Engineer: The target is a bacterial nitrogen regulatory protein of the P-II family, a group of signalling proteins that help cells balance their nitrogen metabolism.
Target sequence: MKFSVLVAIVSEELEDKAIDIARKEGAGGVTILHGTGIGLKEKKIFFGLTYEGRESILLFVLEKKLALKVLKALNRELDLEKEEHGIAFTIPIEHLGGINKEELSKFQEEIEEEI
The binder is a 94-residue minibinder.
Starting binder sequence: SNSEKLSAILAILVAALAVLARSQRNGGKELGRYSIDGHKVSGPFSDEQSDELYELFQEFLKLDINDPKKIKKLEKRLKKFQKRANKEAEKLQQ

In silico complex, binder last:
């Protein structure tokens, strides 16, 4: 059985919708991070000021076929062909040495205890 | 603490992945920057840097959260990757 990490980077406004889409397709736990990004070319067009867009980064550890199923659902339902809506992709897990989706959840819990 | 190191590792890795993903969407050459929890990573990345990022991410996925030596080693490698990537991006701005 092969696993992948599905990464979805979406605006904060789409975070809940992205999670709901993934859950409907059968995804379990998710790790959520928040960040800001700047495409310098994009920001110059917008009033010549630097604007840092607030985004949510969603990490899912999923079986390979499920990861693709969720990826396709995200692309379709969030219309990710539009750059401002976000981007999603998968990274294969080369060596699954006892790791599963619950290992990533433990990592998230440890970070949250620090906050 | 190990929790602080894990948070930094994840923030830098994910910021780097965001840089890579956005750069690849725009032809692999666009200068950009991403920040998570104060950890900033700038691109674009060379093929070598992209390969190294992939390896670092795979090491993270294998990481035993109860092994402080491996956590510290990965943090050091990732911060070195971050410093190199940011330095190279600065050169491209000039």
């Amino acid at each position: 059985m092969k696993f992948s990490v599905l990464v979805a980077i979406v605006s904060e406004e789409l975070e809940d919708k992205a999670i709901d889409i993934a859950r409907k397709e059968g995804a379990g736990g998710v790790t959520i991070l928040h960040g800001t990004g700047i495409g310098l070319k994009e920001k110059k067009i917008f009033f010549g000021l630097t604007y840092e867009g607030r985004e949510s980064i969603l990490l899912f550890v999923l079986e390979k076929k499920l990861a693709l199923k969720v990826l396709k659902a995200l692309n379709r339902e969030l219309d990710l062909e539009k750059e401002e809506h976000g981007i999603a992709f998968t990274i294969p897990i080369e060596h699954l040495g006892g790791i599963n989706k619950e290992e990533l959840s433990k990592f998230q819990e440890e970070i949250e205890e620090e906050i | 603490s190990n929790s602080e190191k894990l948070s930094a590792i994840l923030a830098i890795l994910v910021a780097a992945l965001a840089v890579l993903a956005r750069s690849q969407r725009n032809g692999g050459k666009e200068l950009g920057r991403y920040s998570i929890d104060g950890h900033k990573v700038s691109g674009p990345f060379s093929d070598e840097q992209s390969d190294e990022l992939y390896e670092l991410f795979q090491e993270f996925l294998k990481l035993d959260i109860n092994d402080p030596k491996k956590i510290k080693k990965l943090e050091k490698r990732l911060k070195k990757f971050q410093k190199r990537a940011n330095k190279e991006a600065e050169k491209l701005q000039q």
How does it sit on the target?

Analyst: Everything here comes from computation: the structures are models, and each change in binding is a forecast, not a measurement. In the starting model, the binder's first helix lays L10, V14, L17 and A21 over the target's L33, I57, I87, F89 and I91. Its short strand pairs with a target strand, R33 and S35 sharing backbone H-bonds with I38 and T36. Between them, Y34 packs on G35, T36, G37, E55 and I57 and H-bonds to E55. The second helix adds Y54, F57 and L61, which cover V5, I91 and I93.

Engineer: The first step makes three edits together: R22I, R25E and Y34F. R22 has a salt bridge with the target's E55, R25 H-bonds to the backbone of L80 and G86, and Y34 sits in the pocket you describe. Explain what they do to binding.

Analyst: They are predicted to impair it badly, so the starting design remains the working design. The model no longer finds a dependable placement, leaving no new contacts to read. Two positive charges vanish near a target surface that carries E55 and E83, which may contribute, but the three edits can't be separated.

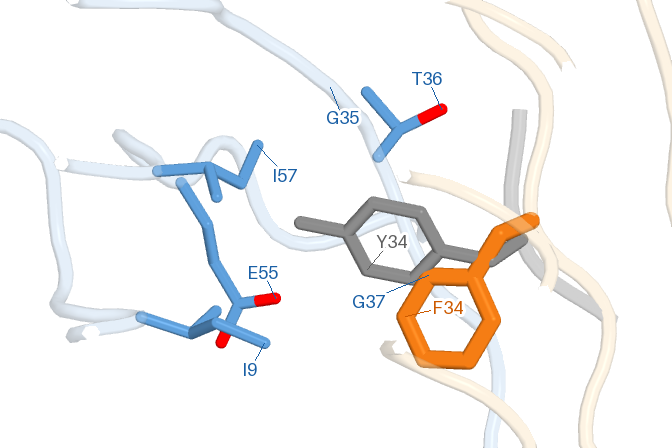
Close-up of Y34F laid onto the earlier pose, with the old side chain in gray, the new one in orange, and target residues including G35, T36, E55 and I57 in blue. Throughout, dashed lines are the polar contacts of just the one model drawn; the text goes by what most predictions agree on, which may be fewer bonds.

Engineer: Next is Y34W alone. The tyrosine packs around G37 and I57 and H-bonds to E55. Is binding lost with this edit?

Analyst: Yes, a large loss is predicted, and the working design stays as it is. Again the model settles on no trustworthy pose. Tryptophan is aromatic too, but it is bulkier, so the likely problem is fit in a site already filled by tyrosine.

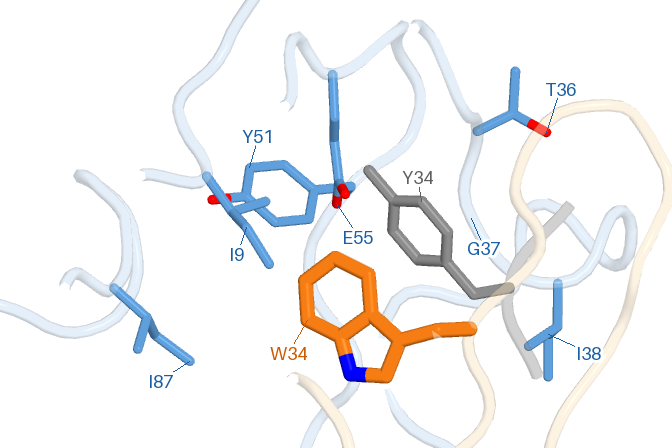
Close-up of Y34W with target residues including T36, G37, E55 and I87.

Engineer: Same position, Y34L, giving up the same packing and the H-bond to E55. I'm worried it might wreck binding. Should I be?

Analyst: Yes, binding is expected to fall sharply, and the edit is dropped. No reliable pose emerges here either. Leucine is greasy but has neither ring nor hydroxyl, so it can't replace the tyrosine's H-bond to E55.

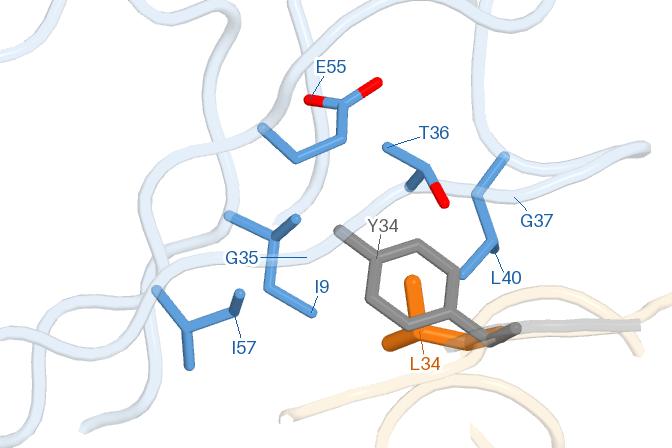
Close-up of Y34L with target residues including G35, T36, E55 and I57.

Engineer: Now A18T, on the first helix. The alanine only grazes the target's I9. What does the edit do to binding?

Analyst: It enhances it by a large margin, according to the prediction, and A18T joins the working design. T18 now packs on I9. The likely reason is that threonine is slightly larger and brings a methyl group to a spot alanine leaves thinly covered. Nearby, the contact with I87 passes from A21 to R22.

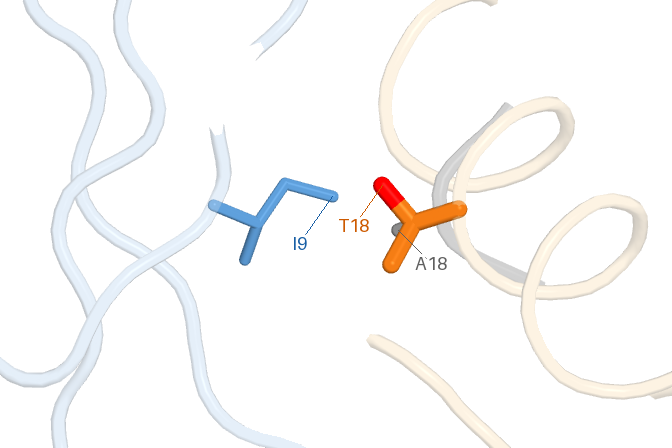
Close-up of A18T beside the target's I9.

Engineer: With T18 in place, the next step is F60L, on the second helix. F60 packs on the target's F107. Is binding lost?

Analyst: Yes, a steep decline is predicted, so F60 stays. L60 makes no lasting contact with the target, and R22 also loses its packing on I87. Leucine has less surface than phenylalanine and no ring to set against F107, though losing so few contacts hardly accounts for so large a drop.

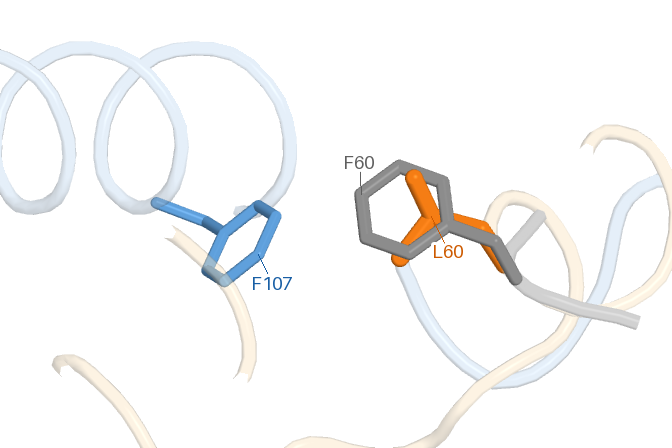
Close-up of F60L beside the target's F107.

Engineer: Then G32Y, in the binder's strand. The glycine scarcely meets I38. Should I worry that a big side chain here spoils binding?

Analyst: No, the model expects binding to improve, and G32Y is carried forward. Y32 packs on G37, I38, G39 and E52 and H-bonds to E52. R33 gives up its salt bridge with E52 but gains packing on L40. Tyrosine probably helps by supplying both an aromatic surface and a hydroxyl where glycine has no side chain at all.

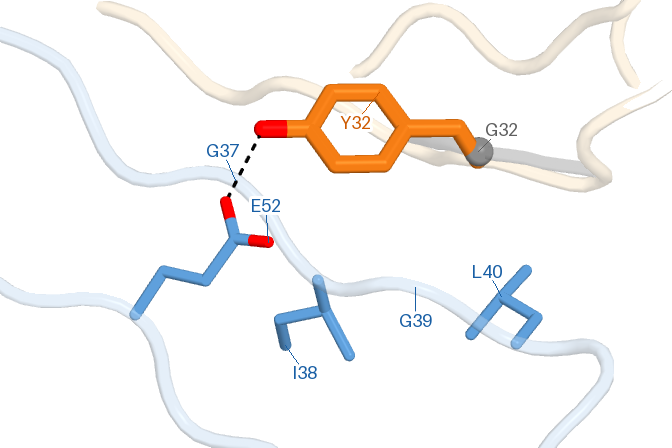
Close-up of G32Y with target residues G37, I38, G39, L40 and E52.

Engineer: Step seven is L10N, back on the first helix. In the working design L10 packs on the target's L33. Explain the effect on binding.

Analyst: It is predicted to weaken binding, and L10 is kept. N10 makes only glancing contact with L33 and L59. Putting a polar side chain against greasy neighbors is the likely cost.

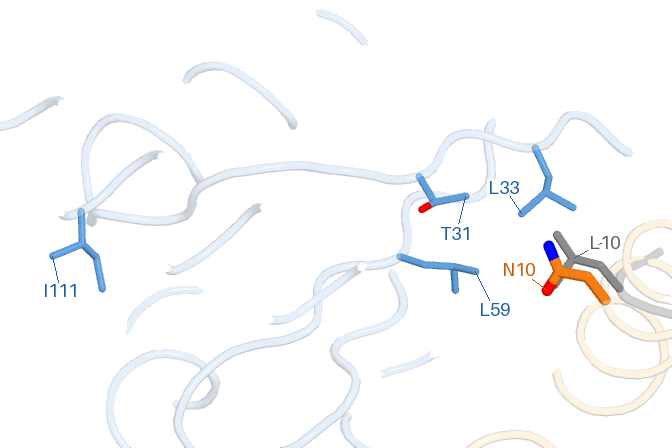
Close-up of L10N with target residues T31, L33, L59 and I111.

Engineer: Three edits come together next: V14W, S35Y and L61W. V14 packs on L33 and I57, S35 shares a backbone H-bond with T36, and L61 packs on V5 and I93. Is binding lost?

Analyst: Yes, and heavily, by the prediction; none of the three is kept. Yet the contacts look richer. W14 reaches V5, V7, L33 and L59, W61 touches V5, V61, I93, L96 and L104, and Y35 keeps the backbone H-bond. The contacts therefore don't explain the result, and nothing shows which edit is to blame.

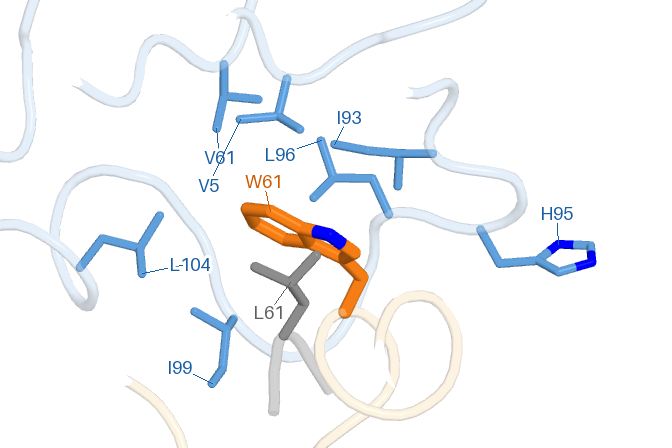
Close-up of L61W with target residues including V5, V61, I93, L96 and L104.

Engineer: K62S is a smaller change on the second helix, where K62 packs on the target's H95. I'm worried about losing the lysine. Should I be?

Analyst: No, binding is predicted to stay about the same. With no gain, the working design keeps K62. S62 still packs on H95, so the lysine's length and charge seem to matter little here.

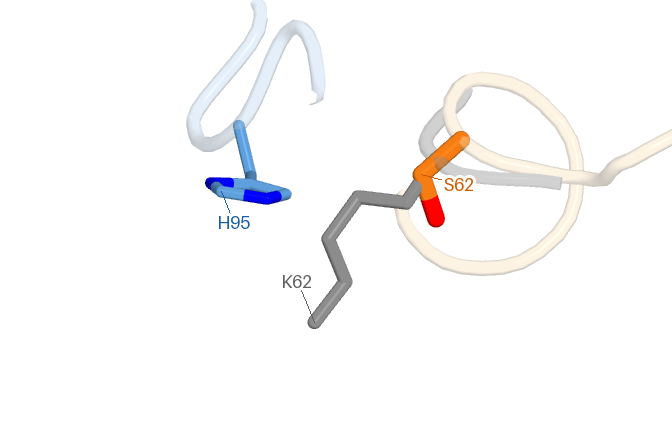
Close-up of K62S beside the target's H95.

Engineer: Next, R22Y. Since G32Y came in, R22 only brushes I87. What does tyrosine do for binding?

Analyst: Very little, on the computed ranking, so R22 remains. Y22 does pack on I87 and H-bonds to E55. Those extra contacts bring no predicted gain, and the model doesn't show why.

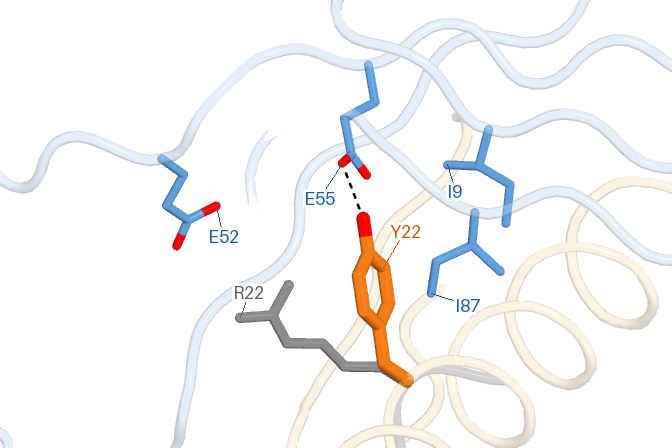
Close-up of R22Y with target residues I9, E52, E55 and I87.

Engineer: L6F sits near the start of the first helix, where L6 has no lasting contact with the target. Is binding lost?

Analyst: No, it is expected to hold steady, and L6 stays in the working design. F6 just grazes I99. A larger greasy side chain probably changes little where there is so little contact to build on.

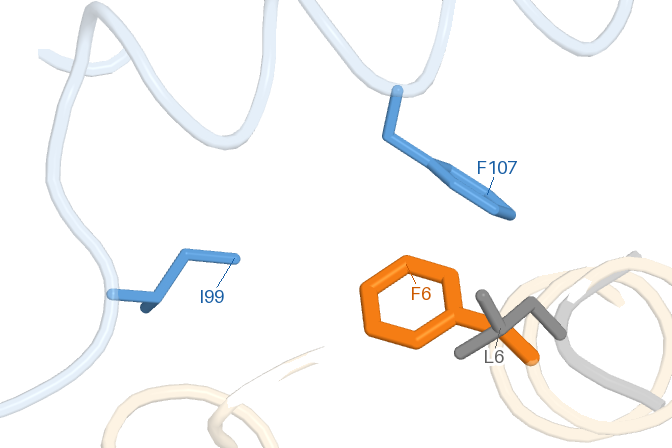
Close-up of L6F with target residues I99 and F107.

Engineer: Back to position 34 with Y34V. The tyrosine still packs on G35, T36, G37, E55 and I57 and H-bonds to E55. Could this edit ruin binding?

Analyst: It could: a large loss is predicted, and Y34 is retained. The model again gives no pose worth trusting. Valine is much smaller than tyrosine and can't H-bond through its side chain, so it probably leaves the site underfilled.

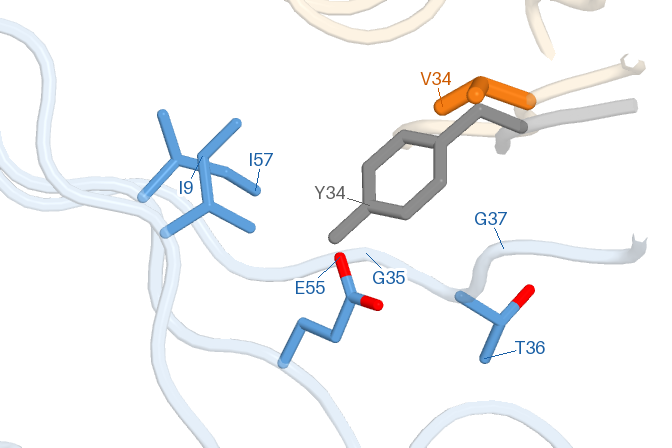
Close-up of Y34V with target residues including G35, T36, E55 and I57.

Engineer: S35T is next door. S35 meets the target through a backbone H-bond with T36. Explain what the edit does.

Analyst: It is predicted to impair binding, though not drastically, and S35 stays. T35 keeps the same backbone H-bond, so the listed contacts offer no explanation. The added methyl group may be unwelcome, but that is only a guess.

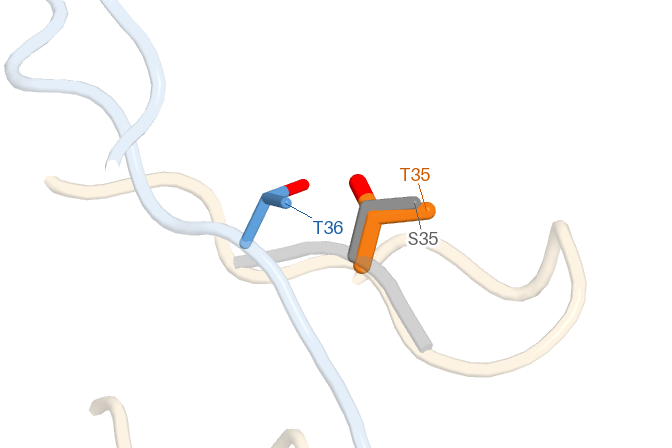
Close-up of S35T beside the target's T36.

Engineer: Y34N puts a small polar side chain in the tyrosine's place, against the same five target residues. Is binding lost?

Analyst: Yes, a plain decline is predicted, and the tyrosine stays. This time there is a pose to read: N34 H-bonds to the backbone of T36 but loses the packing and the link to E55. I36 also comes away from I57. Asparagine can H-bond, but it is probably too small and polar to replace the ring.

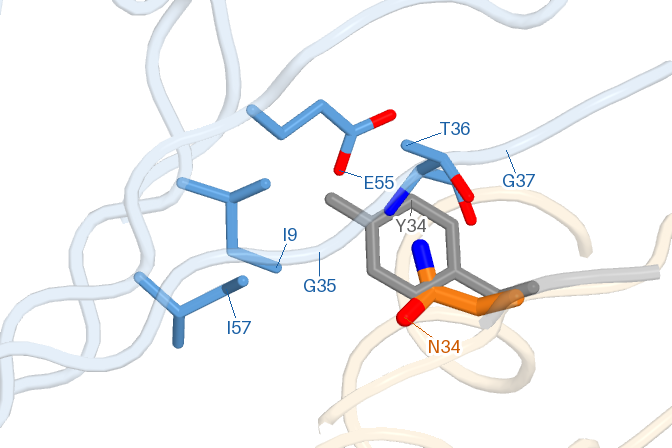
Close-up of Y34N with target residues including G35, T36, E55 and I57.

Engineer: Another group: L6T, L31M and Y32E. L6 has no lasting contact, L31 packs on L40 and K41 and shares a backbone H-bond with L40, and Y32 packs around I38 and H-bonds to E52. Should I be worried?

Analyst: Yes, binding is predicted to worsen greatly, and all three are rejected. T6 still touches nothing lastingly, M31 only skims G39, and E32 only skims I38 and L40. A negative charge near E52 is a likely source of trouble, but the edits weren't tested apart.

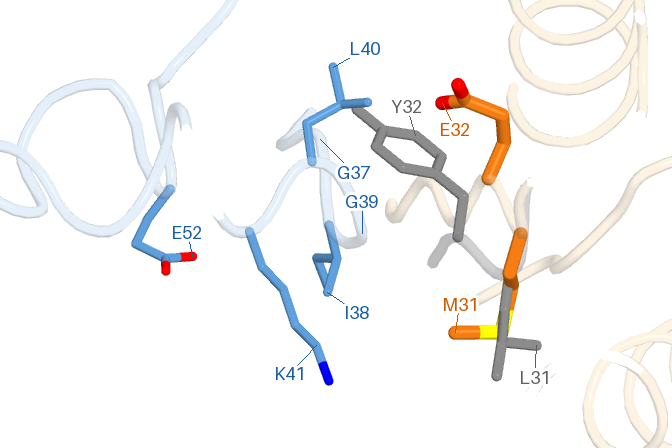
Close-up of Y32E and L31M with target residues including I38, G39, L40, K41 and E52.

Engineer: And R22K, L31P and L63I together? R22 brushes I87, L31 has the L40 and K41 contacts just described, and L63 brushes I99. What happens to binding?

Analyst: It is predicted to improve, and all three edits enter the working design. K22 forms salt bridges with E52 and E55 and packs on I87. P31 keeps its predecessor's contacts, while I63 lightly touches G97 and G98. The new pairing of opposite charges may help, but the gain belongs to the group.

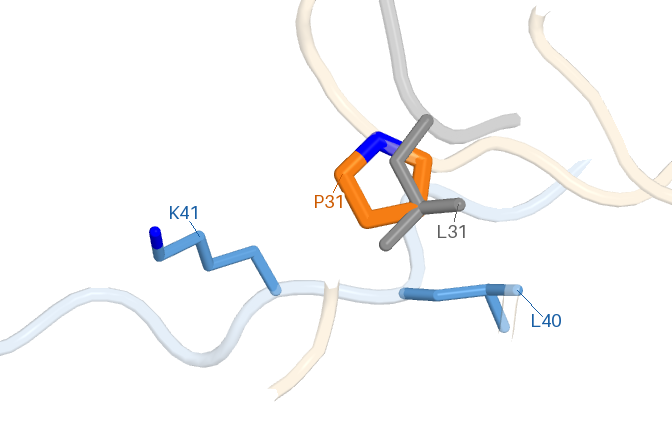
Close-up of L31P with target residues L40 and K41.

Engineer: So which design is best overall?

Analyst: This last one, carrying A18T, R22K, L31P, G32Y and L63I. It is predicted to bind far better than the starting design.
Final binder sequence: SNSEKLSAILAILVAALTVLAKSQRNGGKEPYRYSIDGHKVSGPFSDEQSDELYELFQEFLKIDINDPKKIKKLEKRLKKFQKRANKEAEKLQQ

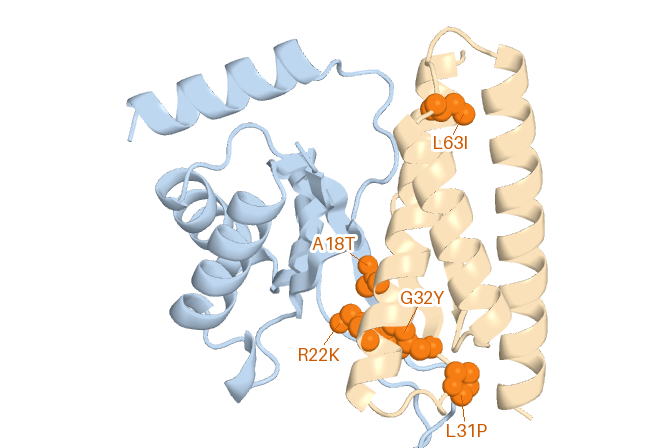
The whole final complex, target in pale blue and binder in pale orange, with the side chains that differ from the start shown as orange spheres.

Engineer: What does this target want from a binder?

Analyst: Above all, the predictions favor tyrosine at position 34, with its ring among G35, T36, G37 and I57 and its hydroxyl near E55. Tryptophan, leucine, valine and asparagine each do worse there alone; phenylalanine was tried only within a failing group.

On the first helix, they favor a greasy residue at 10 against L33, and threonine over alanine at 18 against I9. On the second, they favor phenylalanine over leucine at 60.

Near E52 and E55, tyrosine suits position 32. Lysine at 22 belongs to an improving group, while arginine and tyrosine there rank about equal. Avoid adding negative charge here: both groups that did so fared badly, though neither proves the point alone.

In the strand, keep serine at 35, even though the contacts don't say why threonine is worse. Positions 6 and 62 tolerate the single changes tried. Finally, more contacts don't guarantee a better prediction, as the group with two added tryptophans shows.